The binder covers a mostly helical face of a CdiI immunity protein domain-containing protein from Methylocystis sp., along with the loops that border it. Two binder helices lie across this surface, which mixes nonpolar and aromatic side chains with polar groups and exposed backbone.

Target sequence: MPAPKPTPEFKSIVGVFCPYADEVYSSAEEMVDAGWQTLLESQLETAKAYIEELVSGKYSEEELRDVWRASNANVSPFRGAEGSCTEFLEFIRSRYDKFERSWESDE

Starting design, a 72-residue minibinder: QDAVARYIKHRIQQAAYQDDEDFFIRFVASVAFNLSKKYRGLNFEELKEIIESSGSSLAERIIKELEKLFNQ

Predicted structure:
Amino acid sequence: MPAPKPTPEFKSIVGVFCPYADEVYSSAEEMVDAGWQTLLESQLETAKAYIEELVSGKYSEEELRDVWRASNANVSPFRGAEGSCTEFLEFIRSRYDKFERSWESDE
Amino acid sequence: QDAVARYIKHRIQQAAYQDDEDFFIRFVASVAFNLSKKYRGLNFEELKEIIESSGSSLAERIIKELEKLFNQ
């Protein structure tokens, strides 16, 4: 029943969620994209697959919150009964399709 | 600019007990490098000073990884 423990790749993505992040990133999209950008190209599929497993429908909201608490994230962008860790993980997964590695971008 | 320094230093100081130091070093360097693309004036020398001021025993290794990113 417990969800799989956070992998190093997942910890890297969510490691951007810490105090002061809202002062340096303009949006949740930008923060999540920054998280994906911490990974090497060879790590991207592993991170994607782990998140897909988490949101597969096998795990409860509380089990997923336990994963988040066991990760490198210092804050939770979801709160209370009205927030959803499941939905936020789905949001993180959705950014994989759209993120761009920042060191390759023009300035 | 002060917010970026606080963010980076907080991340370094709160990364207590990384089981994989190489992973942590790459993580911090990547975050700092990507922020340099967002904030004009946040260059390698400024980031180096921020990282050195963190007091972390990993600072030199983080700075070396950051230098690689700026040189690619």
């Amino acid at each position: 029943m417990p969800a799989p423990k956070p992998t190093p790749e997942f910890k890297s993505i969510v490691g951007v969620f810490c105090p002061y992040a809202d002062e340096v990133y303009s949006s949740a999209e930008e923060m999540v994209d920054a998280g994906w950008q911490t990974l090497l190209e060879s790590q991207l599929e592993t991170a994607k697959a782990y998140i897909e497993e988490l949101v597969s429908g096998k795990y409860s909201e509380e089990e997923l919150r336990d994963v988040w608490r066991a990760s490198n994230a210092n804050v939770s962008p979801f709160r209370g009964a009205e927030g959803s860790c499941t939905e936020f993980l789905e949001f993180i997964r959705s950014r994989y399709d759209k993120f761009e590695r920042s060191w390759e971008s023009d300035e | 600019q002060d917010a970026v320094a606080r963010y980076i230093k907080h991340r370094i100081q709160q990364a207590a007990y990384q089981d994989d130091e190489d992973f942590f070093i790459r993580f911090v360097a990547s975050v700092a490098f990507n922020l340099s693309k967002k904030y004009r004036g946040l260059n390698f020398e400024e980031l180096k000073e921020i990282i050195e001021s963190s007091g972390s025993s990993l600072a030199e290794r983080i700075i070396k990884e950051l230098e690689k990113l700026f040189n690619q």

The structures and binding outcomes here are all predictions, with no measured affinities behind them. Every mutation is on the binder, and each variant is built on the best design so far and compared with it.

H10E changes a histidine on the binder's first helix that rests against target Pro19 and Tyr20. After this mutation, the predicted affinity is about the same. The glutamate only grazes Tyr20, which suggests that the histidine's packing contributes little. The starting design stays.

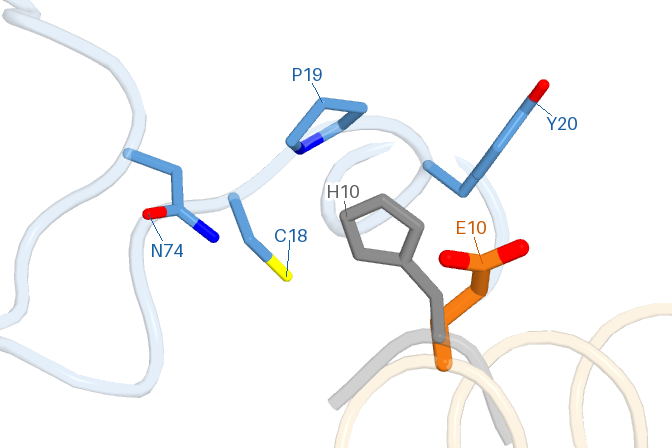
H10E near target Pro19 and Tyr20, with the old side chain in gray, the new one in orange and target residues in blue. These views use one predicted model apiece and draw its polar contacts as dashes; the text counts only contacts that most of the models share.

F23Y/K37F alters the second helix, where Phe23 packs against target Pro8 and Ser12 and Lys37 has no stable partner. The binder is expected to show parity in affinity with the best design so far. Tyr23 keeps Pro8 and hydrogen-bonds to target Gln43, while Phe37 reaches target Trp103. The added contacts bring no evident net benefit, and neither mutation is kept.

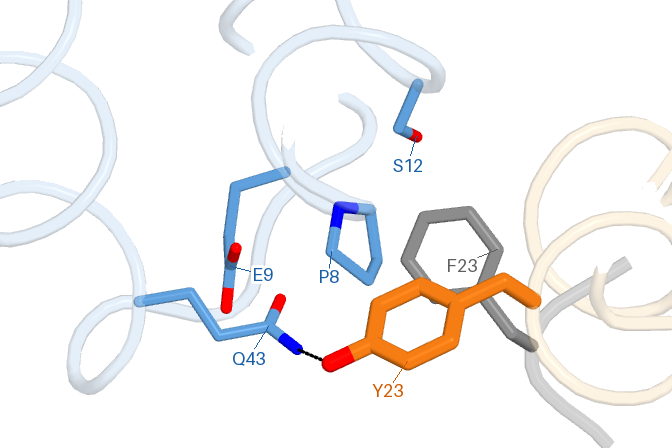
F23Y with target Pro8, Glu9, Ser12 and Gln43.

R26K/F33P, also on the second helix, replaces an arginine that brushes target Leu40 and a phenylalanine with no consistent contact. For this pair, predicted binding is lower, and the variant is dropped. The complex cannot be modelled reliably. Proline lacks the backbone NH that a helix needs, making it the likelier cause, though the two changes are not separated.

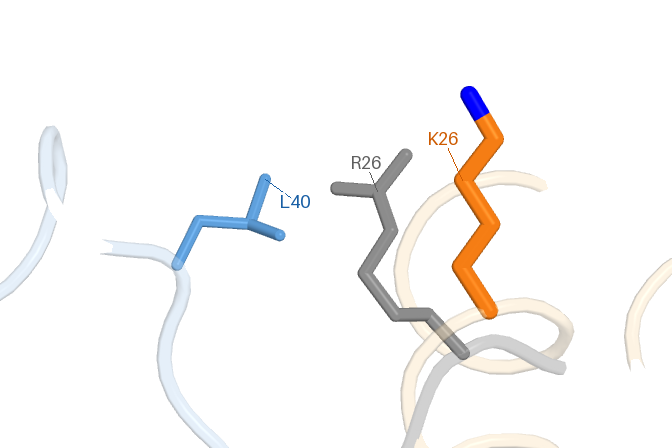
R26K beside target Leu40.

Y7R/S30A changes one residue on each helix. Binder Tyr7 hydrogen-bonds to the backbone of target Val16 and packs among Cys18, Tyr20, Ala21, Val24 and Tyr25, while binder Ser30 lies against target Thr38. The computed affinity is sharply down, and the pair is discarded. No dependable binding arrangement emerges. Placing a charge in the largely nonpolar pocket around position 7 is a plausible cause.

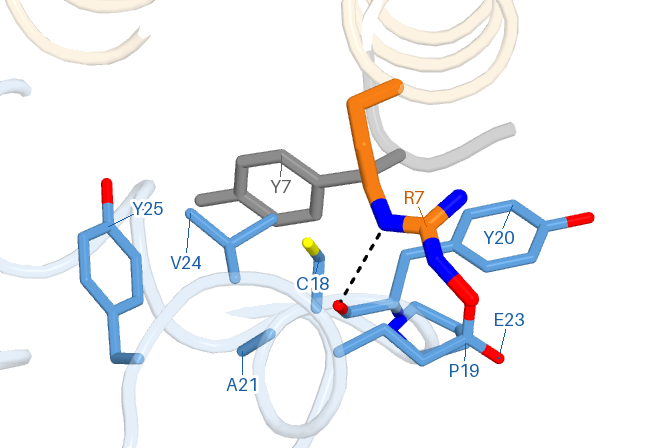
Y7R among target Cys18, Tyr20, Ala21, Val24 and Tyr25.

Y7G removes the side chain from that same pocket, with no other change. After this mutation, the predicted affinity is far lower, so Tyr7 stays. Again the binder has no well-defined placement. Glycine would leave the pocket empty and can also loosen the helix, so this position appears to need a substantial side chain.

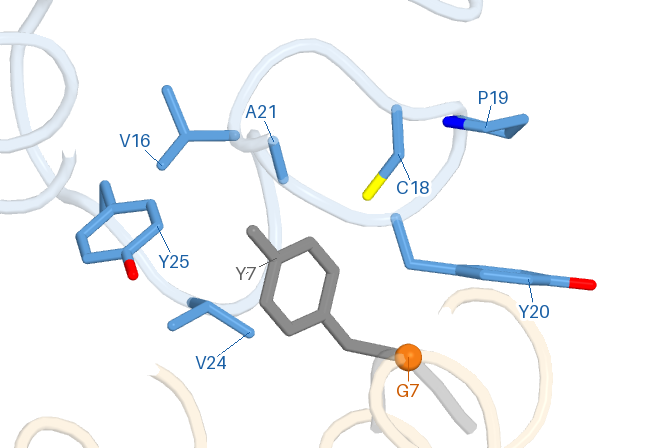
Y7G with target Val16, Cys18, Tyr20, Val24 and Tyr25.

R11L/Q18E replaces a first-helix arginine that packs against target Cys18 and a loop glutamine that skims target Asn72. The binder is predicted to gain affinity, and this variant becomes the best design so far. Leu11 still meets Cys18, and Glu18 lightly touches target Lys11 and Asn72. Leucine may suit the nonpolar cysteine better, and glutamate may be drawn to the lysine, but the contacts change little and neither mutation can be credited alone.

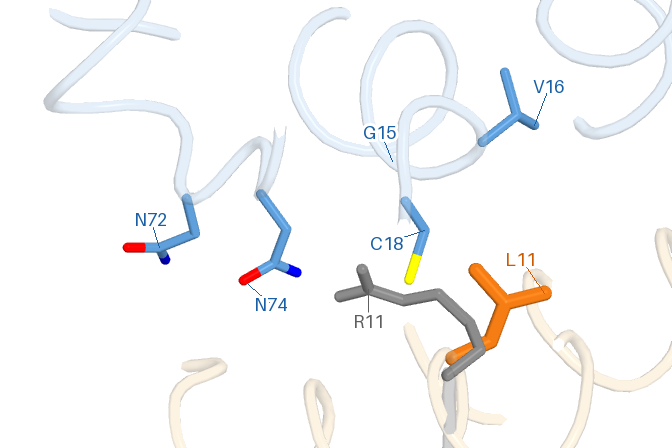
R11L near target Gly15, Val16 and Cys18.

F23Y now comes by itself, adding a hydroxyl to the ring that sits on target Pro8 and Ser12. For this mutation, modelled binding is steady. The tyrosine keeps both contacts and hydrogen-bonds to the Ser12 backbone, and binder Asn34 gains a bond to the backbone of target Gln37. A new hydrogen bond often just replaces one to water, which may explain why either ring serves. Phe23 is retained.

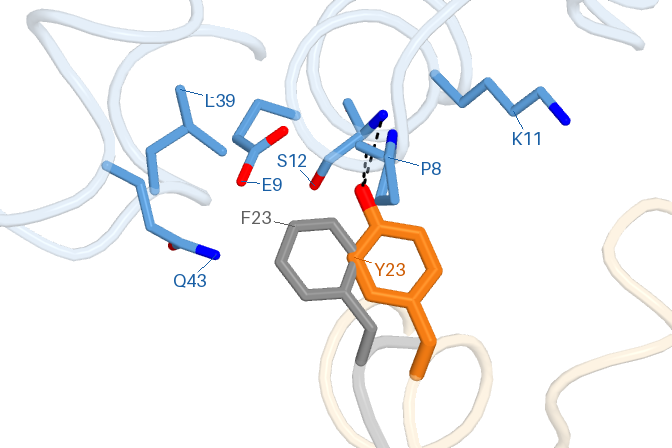
F23Y with target Pro8, Lys11, Ser12 and Gln43.

N34L swaps a second-helix asparagine that makes only glancing contact with target Gln37. The computed affinity is up, and the mutation is carried forward. Leu34 packs against Gln37; elsewhere, binder Tyr7 gains a hydrogen bond to target Tyr25 and binder His10 rests on target Tyr20. Leucine probably covers the carbon portion of the glutamine side chain better, and it also favors a helix more than asparagine does.

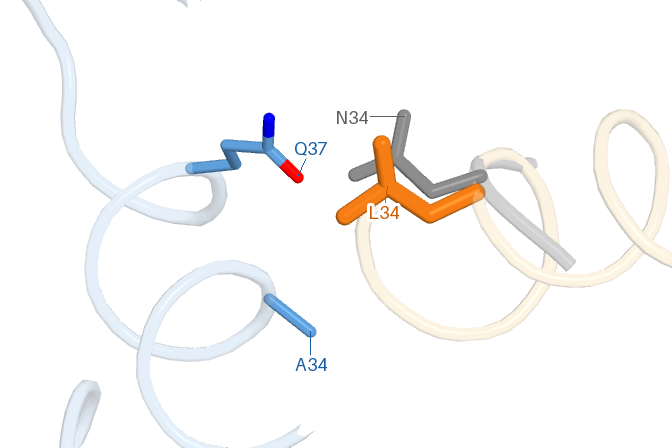
N34L beside target Ala34 and Gln37.

R6K shortens a positively charged side chain on the first helix that leans on target Tyr20. After this mutation, the predicted affinity is essentially unchanged. Lysine packs against the same ring, and binder Phe23 picks up target Lys11. The arginine's guanidinium group seems dispensable, but Arg6 remains.

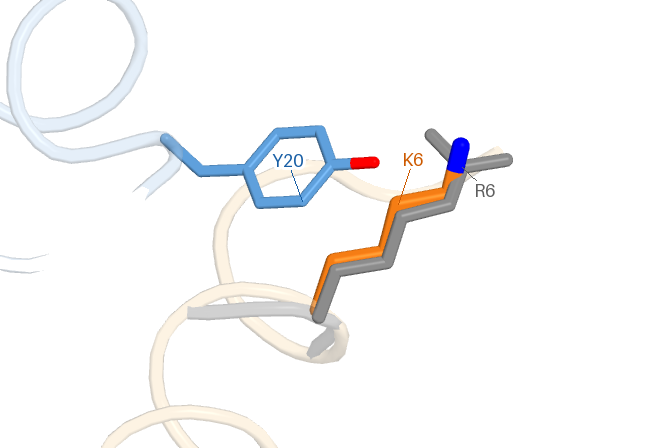
R6K beside target Tyr20.

V4A/F27Y/V31M touches both helices. Binder Val4 grazes target Val24, Phe27 packs against target Ser12, Gly15, Val16 and Thr38, and Val31 lightly meets target Val16, Tyr25 and Thr38. The binder is expected to show a large loss in affinity, and the variant is set aside.

Ala4 still grazes Val24, Tyr27 hydrogen-bonds to the backbone of Gly15 and Val16, and Met31 packs against Val16 and Thr38. However, binder Leu35 loses target Val24 and Tyr25, and binder Tyr7 loses its bond to Tyr25. Two larger side chains a helical turn apart may crowd the interface and displace their neighbors.

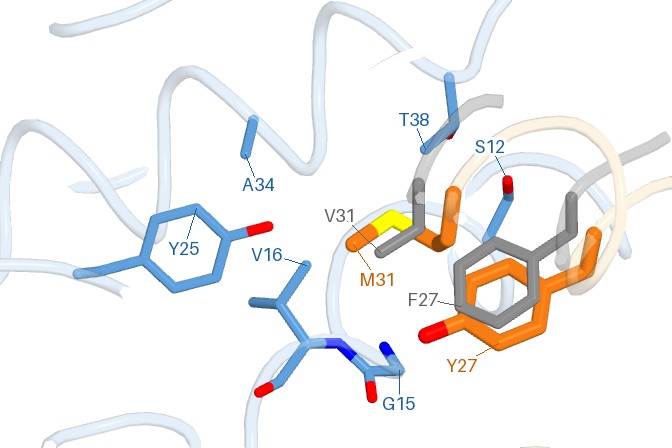
F27Y and V31M with target Ser12, Gly15, Val16 and Thr38.

A3L/R6E changes the start of the first helix, where Ala3 contacts target Glu23 and Arg6 contacts target Tyr20. For this pair, predicted binding holds level. Leu3 reaches both target residues, and Glu6 still lies on Tyr20. This edge seems to tolerate added bulk and reversed charge, unless the two effects cancel. Neither is adopted.

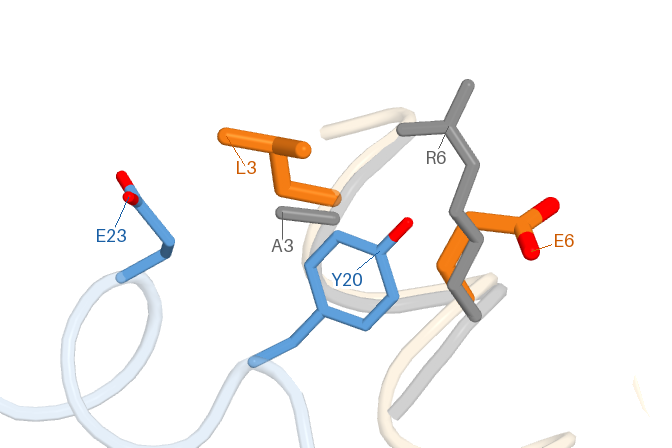
A3L and R6E with target Tyr20 and Glu23.

F27Y alone adds a hydroxyl to the ring lying on target Ser12, Gly15, Val16 and Thr38. The computed affinity is down, and the mutation is not kept. Tyr27 hydrogen-bonds to the backbone of Ser12 and Val16 but no longer packs against Val16. Binder His10 trades target Tyr20 for a bond to Asn74, and binder Tyr7 loses its bond to target Tyr25. In this setting, fitting the hydroxyl may cost more in disturbed packing than its bonds return.

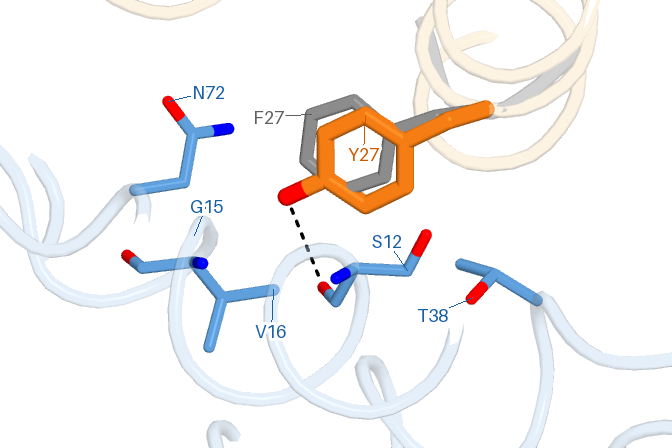
F27Y with target Ser12, Gly15, Val16 and Thr38.

Q14R/L34Y/L35A replaces Gln14, a first-helix residue hydrogen-bonded to target Asn74, and two second-helix leucines: Leu34 on target Gln37, and Leu35 on target Val24 and Tyr25. After these mutations, the predicted affinity is much lower, and all three are left behind.

Arg14 keeps Asn74 and adds bonds to the backbone of target Gly15 and Asn72. Tyr34 spreads across target Tyr25, Glu30, Ala34, Gln37 and Trp103, while Ala35 has no lasting contact. Losing the nonpolar packing of Leu35 may outweigh these additions, though its effect is not isolated.

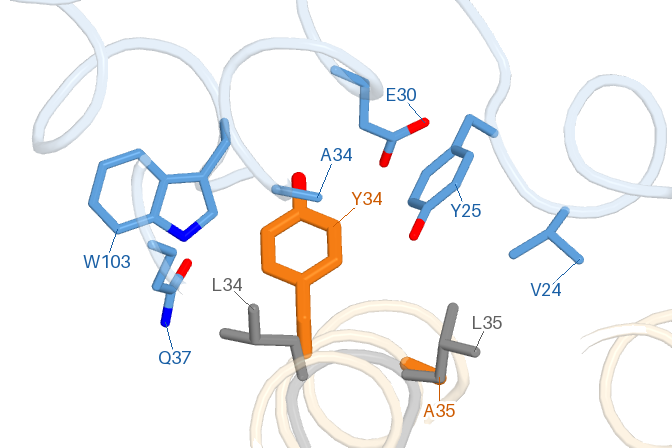
L34Y and L35A with target Val24, Tyr25, Gln37 and Trp103.

Y7N/Y39E replaces the binder's pocket tyrosine, which is surrounded by target residues from Val16 to Tyr25, and a loop tyrosine that packs on target Val24 and bonds to its backbone. The binder is predicted to suffer a large loss in affinity, and the variant is dropped. Its position on the target becomes uncertain. Asparagine is probably too small and polar for the pocket, and the loss of Tyr39 may add to the damage.

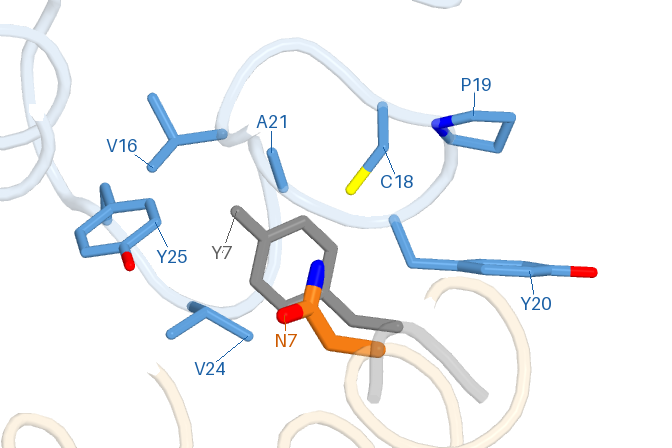
Y7N among target Val16, Cys18, Tyr20, Val24 and Tyr25.

V4F/Q14N/L34E changes binder residues that respectively graze target Val24, hydrogen-bond to Asn74 and pack against Gln37. For this combination, modelled binding is lower, so it goes no further. Phe4 packs on Val24 and Glu34 on Gln37, but the shorter Asn14 touches Asn74 without bonding to it. Hydrogen bonds from binder Tyr7 to target Tyr25 and from binder Lys38 to target Ser26 also disappear. These losses, or a charge replacing leucine, could account for the result.

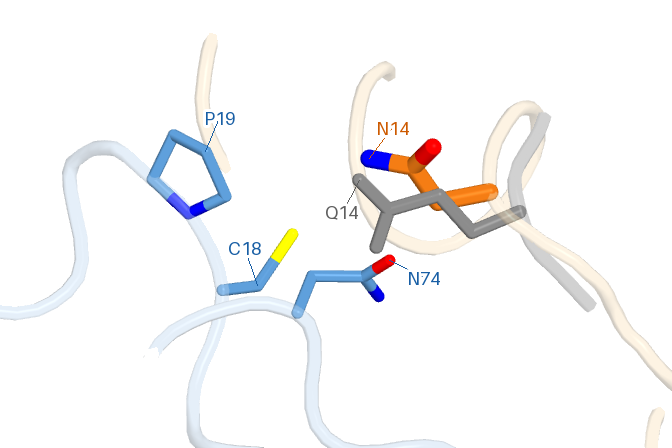
Q14N near target Cys18, Pro19 and Asn74.

H10E/L34F replaces a histidine now resting on target Cys18 and Tyr20 and the leucine against target Gln37. The computed affinity is about flat, and the best design so far stands. Glu10 contacts Cys18, Pro19 and Tyr20, and Phe34 covers target Tyr25, Glu30, Ala34 and Gln37. Since H10E was neutral earlier, the ring's wider reach seems to offer no advantage over leucine.

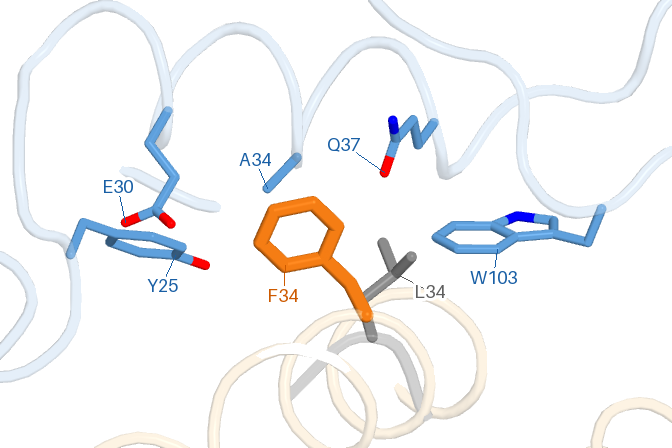
L34F with target Tyr25, Glu30, Ala34 and Gln37.

Y7M/F27Y/S30A replaces the pocket tyrosine, which hydrogen-bonds to target Tyr25 and the Val16 backbone, the phenylalanine on target Ser12, Gly15, Val16 and Thr38, and the serine on Thr38. After these mutations, the predicted affinity is higher, and all three are kept.

Met7 gives up those hydrogen bonds and the contact with target Tyr20, but packs against Val16, Cys18, Ala21, Val24 and Tyr25. Nonpolar filling therefore seems to matter more here than the hydroxyl. Tyr27 bonds to the Ser12 backbone, and both it and Ala30 contact Thr38. Because F27Y alone lowered predicted binding, its companions either outweigh that cost or let the ring settle differently. The contacts do not show which.

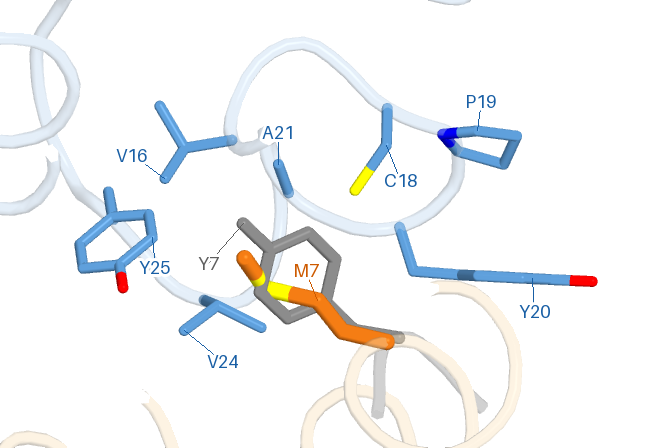
Y7M among target Val16, Cys18, Ala21, Val24 and Tyr25.

This variant is the best design overall. It carries Y7M/R11L/Q18E/F27Y/S30A/N34L, has a confidently modelled interface and is predicted to bind far better than the starting design.

Final design: QDAVARMIKHLIQQAAYEDDEDFFIRYVAAVAFLLSKKYRGLNFEELKEIIESSGSSLAERIIKELEKLFNQ

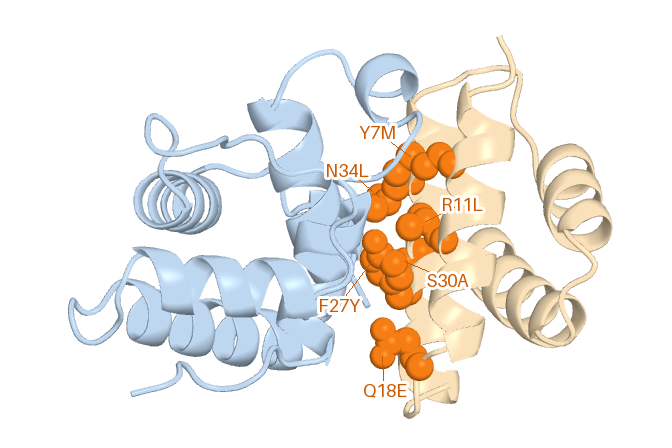
The final complex, with the target in pale blue, the binder in pale orange and side chains that differ from the start as orange spheres.

The predictions favor a large, uncharged side chain at binder position 7, filling the pocket formed by target Val16, Cys18, Ala21, Val24 and Tyr25. Tyrosine and methionine both serve. Along the second helix, they favor leucine at 34 against target Gln37, with phenylalanine tolerated, and support keeping Leu35 on target Tyr25. Position 23 accepts either phenylalanine or tyrosine over target Pro8. At 27, near target Ser12 and Thr38, phenylalanine is the safer ring, since tyrosine appears in an improved design only alongside Met7 and Ala30.

Polar contacts line the edges of the final model: binder Gln14 with target Asn72 and Asn74, binder Glu18 (favored together with Leu11) with target Lys11, binder Lys38 with target Glu30, and binder Tyr39 with the target Val24 backbone. Binder positions 3, 6 and 10 appear permissive.

The predictions argue against small or charged residues at position 7 and, less directly, against proline in the second helix, crowding at 27 and 31, trimming Leu35 and placing a charge at 34. Extra hydrogen bonds or broader contact do not reliably raise predicted affinity, particularly when existing nonpolar packing is lost along the way.